User: The target is an ATPase from Xylella fastidiosa.
Target sequence: MDELTGLKADLAQIVRLALAEQAEDVHLFAARLVRKYRGTEPELAEQVALLLRASPHRAGALLRR
Starting antibody Fv, numbered sequentially along each chain: VH: QVQLQQSGPELVKPGASVKMSCKASGYTFTSYEMGWVKQRTGQGLEWIGEIIPGIGITYYNEKFKDKATLTADKSSNTAYMQLSSLTSEDSAVYFCARAPLIEIEGMDYWGQGTTVTVSS VL: DIELTQSPASLSASVGETVTITCRASGNIKKWLAWYQQKQGKSPQLLVYKASNLLDGVPSRFSGSGSGTQYSLKINSLQPEDFGSYYCQHNYGNDDLTFGGGTKLEIK

Model: All structures here are modelled, and every effect on binding is a prediction, not a measurement.

User: Does light-chain L55I+Y92H do anything to binding at all? Leu55 has no steady target contact, and Tyr92 rests against target Gly39.

Model: Not really, it's predicted to be neutral. Ile55 makes no steady contact either, and His92 still meets Gly39, so another ring apparently serves there. The starting design remains the running best.

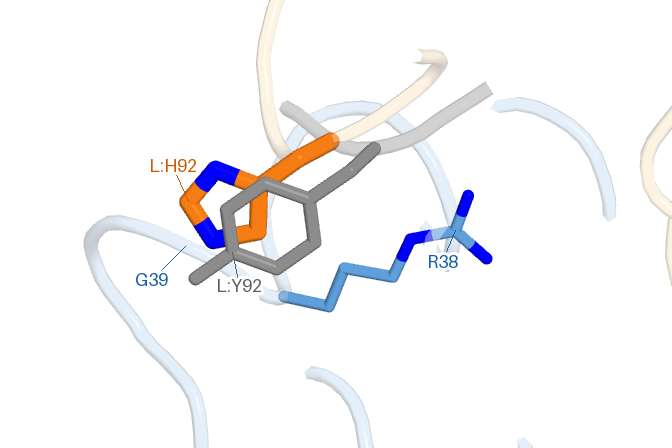
Light-chain Y92H near target Arg38 and Gly39, with the old side chain gray, the new one orange and target residues blue. The close-ups each come from a single predicted structure, whose polar contacts are dashed; the discussion ignores those that don't recur across predictions.

User: What's the effect of heavy-chain I102F? Ile102, in CDR-H3, touches target Ala31.

Model: Positive, and strongly so in the prediction. Phe102 lies against target Ala49, Leu52 and Arg53. It may suit that largely nonpolar helical surface better than isoleucine, which branches close to the backbone. This becomes the running best.

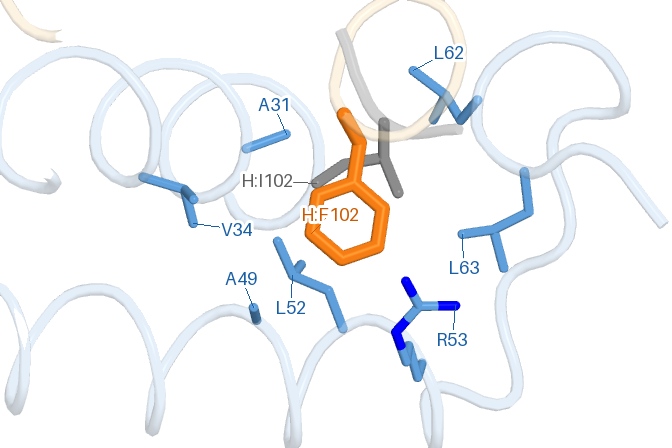
Heavy-chain I102F among target Ala31, Ala49, Leu52 and Arg53.

User: Does heavy-chain F102V + light-chain G93S improve binding? Phe102 has those helix contacts, while Gly93 grazes target Arg35.

Model: No, predicted binding is far worse, with no reliable placement on the target. Valine restores an isoleucine-like branch and shortens the reach, but Ser93 could also be responsible.

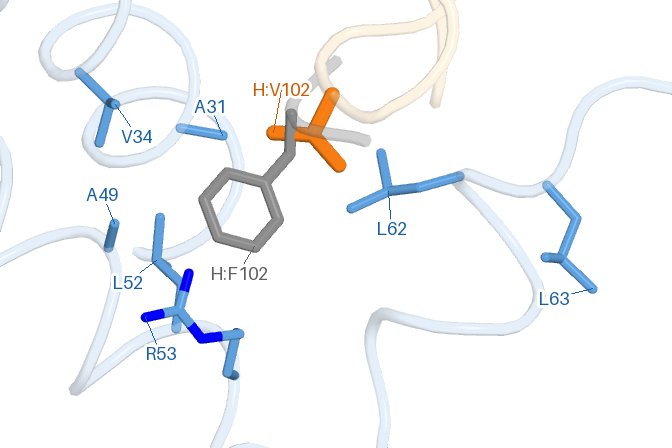
Heavy-chain F102V near target Ala31, Ala49, Leu52 and Arg53.

User: Would you keep heavy-chain I52V+E103L or drop it? Ile52 contacts target Leu28, Phe29 and Arg32, and Glu103 forms a salt bridge with target Arg53.

Model: Drop it; predicted binding suffers badly, and no convincing complex emerges. Leucine cannot form the salt bridge and valine offers less nonpolar surface, so either could contribute.

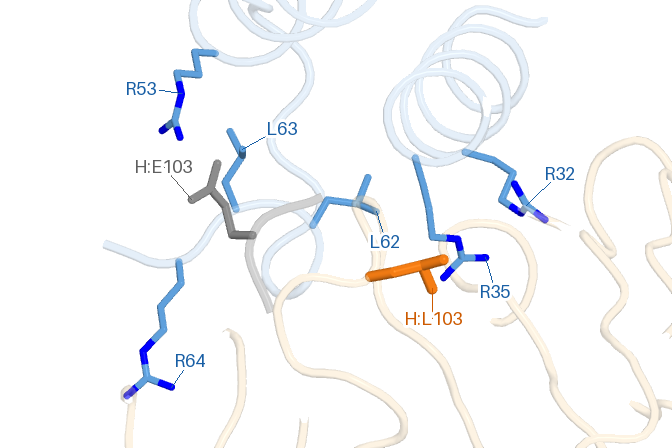
Heavy-chain E103L, overlaid on the earlier design's pose, near target Arg53, Leu62 and Arg64.

User: Does heavy-chain Y32K hold onto the target as well as before? Tyr32 only brushes target Leu28 and Gly60.

Model: Yes, about as well in the model. Lys32 brushes those too, plus target Leu62 and Arg65. Such glancing contacts probably contribute little, and the running best stands.

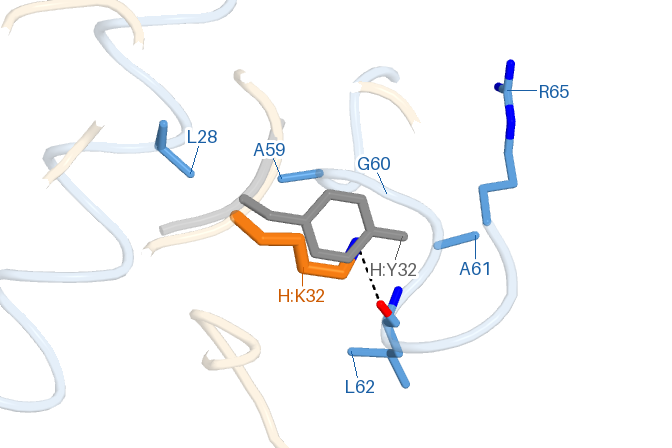
Heavy-chain Y32K near target Leu28, Gly60, Leu62 and Arg65.

User: Does heavy-chain E103Y affect binding? It replaces the glutamate paired with target Arg53.

Model: Yes, it's predicted to weaken it sharply, leaving the binding position uncertain. This mutation comes alone, so position 103 itself matters. Tyrosine can hydrogen-bond, but that probably cannot replace a negative charge beside arginine.

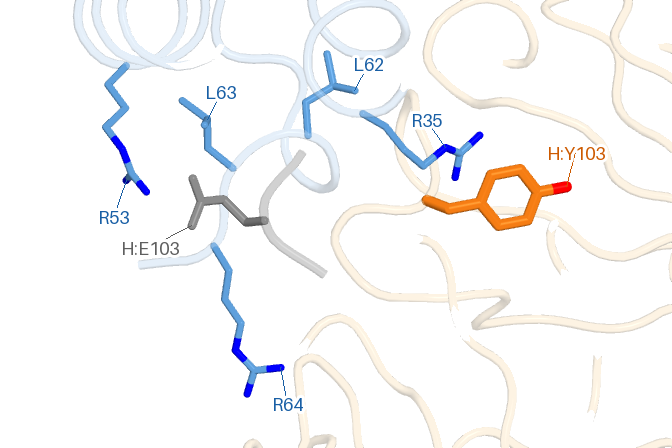
Heavy-chain E103Y, overlaid on the earlier design's pose, near target Arg53, Leu62 and Arg64.

User: What's the effect of heavy-chain I57W+E105W? Ile57 sits against target Gln13 and Phe29, and Glu105 pairs with target Arg38.

Model: Strongly negative in the prediction, with no dependable bound arrangement. Trp57 may crowd its site, and Trp105 gives up a salt bridge. Their effects can't be separated.

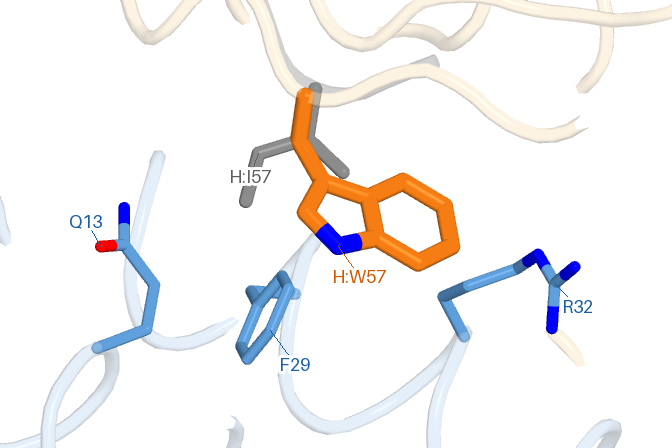
Heavy-chain I57W near target Gln13, Phe29 and Arg32.

User: Does heavy-chain E103W make it bind better? Again, Glu103 is the partner of target Arg53.

Model: No, it's expected to bind far worse, without a credible pose. Leucine, tyrosine and tryptophan all remove the acid, which suggests charge matters here, though bulk may too.

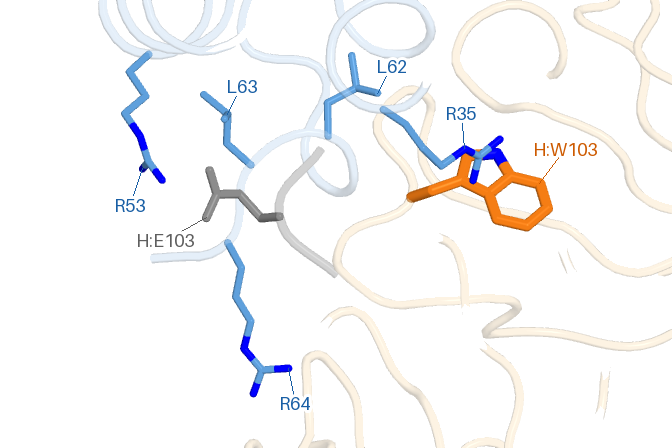
Heavy-chain E103W, overlaid on the earlier design's pose, near target Arg53, Leu62 and Arg64.

User: Keep or drop heavy-chain G54S+A99D? Gly54 skims target Asp25, and Ala99 has no lasting target contact.

Model: Keep it; predicted binding improves. Ser54 hydrogen-bonds to Asp25, and Asp99 forms a salt bridge with target Arg35. Heavy-chain Ser31 and Tyr32 also gain contact with target Arg58, while Ile52 and Ile55 lose some packing. Both mutations give a charged target residue a partner, so either may explain the gain. This is now the running best.

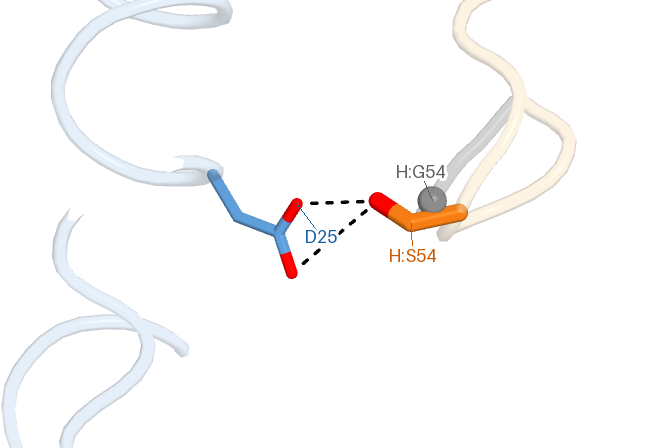
Heavy-chain G54S beside target Asp25.

User: Does heavy-chain S31R hold on as well? Ser31 hydrogen-bonds to target Glu24 and, through its backbone, to target Arg58.

Model: Yes, just as well, by prediction. Arg31 keeps the backbone bond, forms a salt bridge with Glu24 and hydrogen-bonds to the backbone of target His57. The cost of immobilizing a flexible side chain may offset those additions. The running best is unchanged.

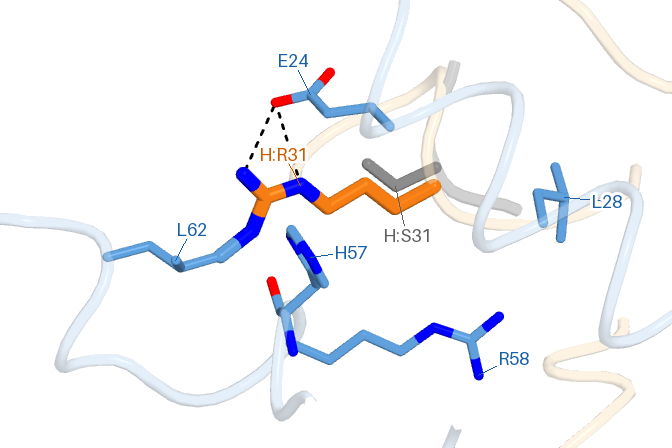
Heavy-chain S31R near target Glu24, His57 and Arg58.

User: Does heavy-chain G26R do anything? Gly26 makes no stable contact with the target.

Model: Not really, the modelled effect is neutral. Arg26 makes none either, presumably lying too far away to matter, so it isn't carried forward.

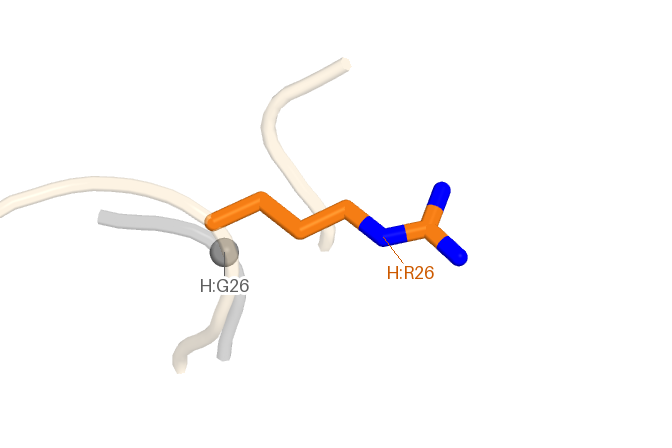
Heavy-chain G26R, with no target residue close enough to draw.

User: What does heavy-chain F102N do? Phe102 contacts target Ala49, Leu52 and Arg53, and its backbone hydrogen-bonds to target Arg58.

Model: Neutral, as predicted. Asn102 only grazes target Ala31 and Leu52. Heavy-chain Glu103 switches from Arg53 to Arg58, and Ile52 and Ile55 regain packing, which may compensate. The ring therefore seems dispensable in this background, and the contacts don't fully explain the earlier gain. Avoiding isoleucine's or valine's branching might matter. Phe102 stays.

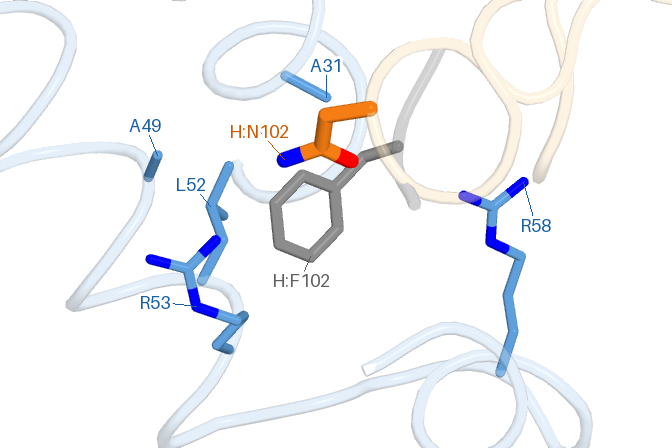
Heavy-chain F102N near target Ala31, Leu52, Arg53 and Arg58.

User: Does heavy-chain Y32F+E33K improve binding? Tyr32 leans on target Arg58 and Ala61; Glu33 touches target Leu28 and pairs with target Arg32.

Model: No, computed binding falls steeply. Phe32 touches target Gly60 instead, and several Arg58 contacts disappear. Lys33 puts positive charge beside target Arg32 and Arg35. Repulsion is the likelier cause, since position 32 tolerated lysine earlier, but neither mutation is isolated.

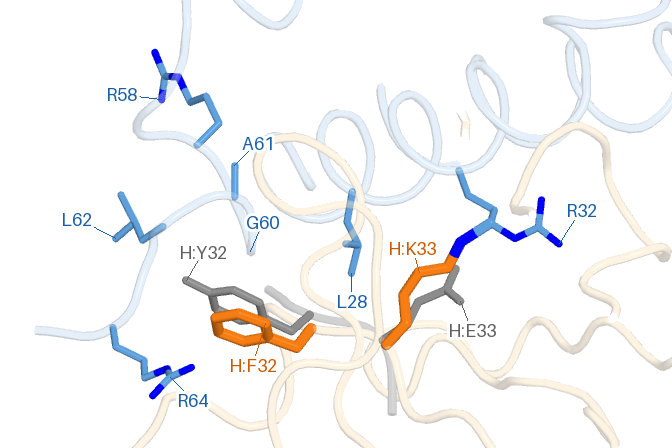
Heavy-chain Y32F+E33K near target Leu28, Arg32, Arg58 and Gly60.

User: Would you keep heavy-chain E33A+E105D? Glu33 contacts target Leu28 and Arg32, and Glu105 bridges target Arg35 and Arg38.

Model: Either way; predicted binding hardly shifts, so the running best stays. Ala33 loses steady contact, while the shorter Asp105 keeps both salt bridges. With other acids nearby, losing the charge at 33 seems tolerable in a way that reversing it may not be.

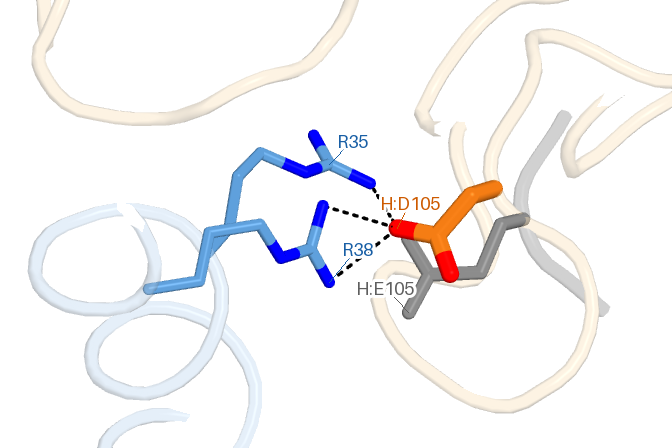
Heavy-chain E105D beside target Arg35 and Arg38.

User: Does light-chain Y92F+L97R hold on as well as before? Tyr92 lies against target Arg38 and Gly39, and Leu97 just reaches target Arg35.

Model: No, it's predicted to hold less well. Phe92 preserves both contacts, but Arg97 presses a like charge against Arg35, and heavy-chain Leu101 loses contact with that residue. Light-chain Asp95 gains a salt bridge with target Arg32, apparently not enough to compensate. Repulsion at 97 is plausible, though not tested alone.

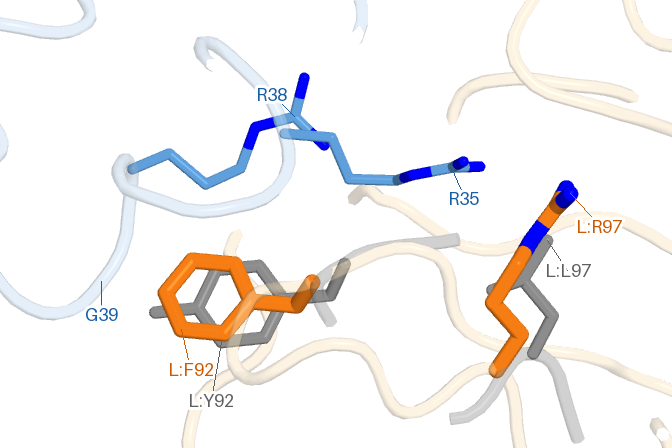
Light-chain Y92F+L97R near target Arg35, Arg38 and Gly39.

User: Which design is best overall?

Model: The one carrying heavy-chain I102F+G54S+A99D. It is predicted to bind far better than the start, with moderate confidence in the modelled interface.
Final sequence: VH: QVQLQQSGPELVKPGASVKMSCKASGYTFTSYEMGWVKQRTGQGLEWIGEIIPSIGITYYNEKFKDKATLTADKSSNTAYMQLSSLTSEDSAVYFCARDPLFEIEGMDYWGQGTTVTVSS VL: DIELTQSPASLSASVGETVTITCRASGNIKKWLAWYQQKQGKSPQLLVYKASNLLDGVPSRFSGSGSGTQYSLKINSLQPEDFGSYYCQHNYGNDDLTFGGGTKLEIK

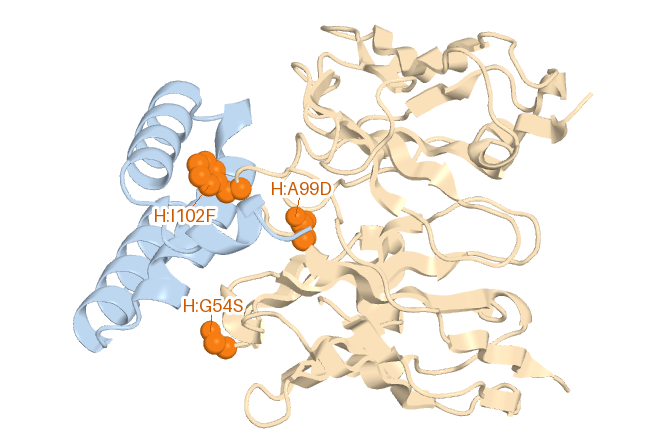
The final complex, with the target pale blue, the binder pale orange and changed side chains as orange spheres.

User: What does this target want from a binder?

Model: The predictions favor acids facing its arginines. Heavy-chain Glu103, opposite target Arg53, has the clearest support. Heavy-chain Glu50, Asp99 and either acid at 105 cover target Arg32, Arg35 and Arg38, while heavy-chain Glu33 appears optional.

Nonpolar contact comes from heavy-chain Ile52, Ile55, Ile57 and Leu101 around target Leu17, Phe29 and Leu28, though none is tested alone. Heavy-chain 102 favors phenylalanine over isoleucine, with asparagine comparable in the final background. Heavy-chain Ser54 supplies a hydrogen bond to target Asp25, and light-chain 92 accepts another ring.

The predictions argue against bulky uncharged residues at heavy-chain 103. From paired mutations, they also caution against valine at heavy-chain 102, tryptophan at heavy-chain 57 or 105, and positive charge at heavy-chain 33 or light-chain 97, beside the target's arginines.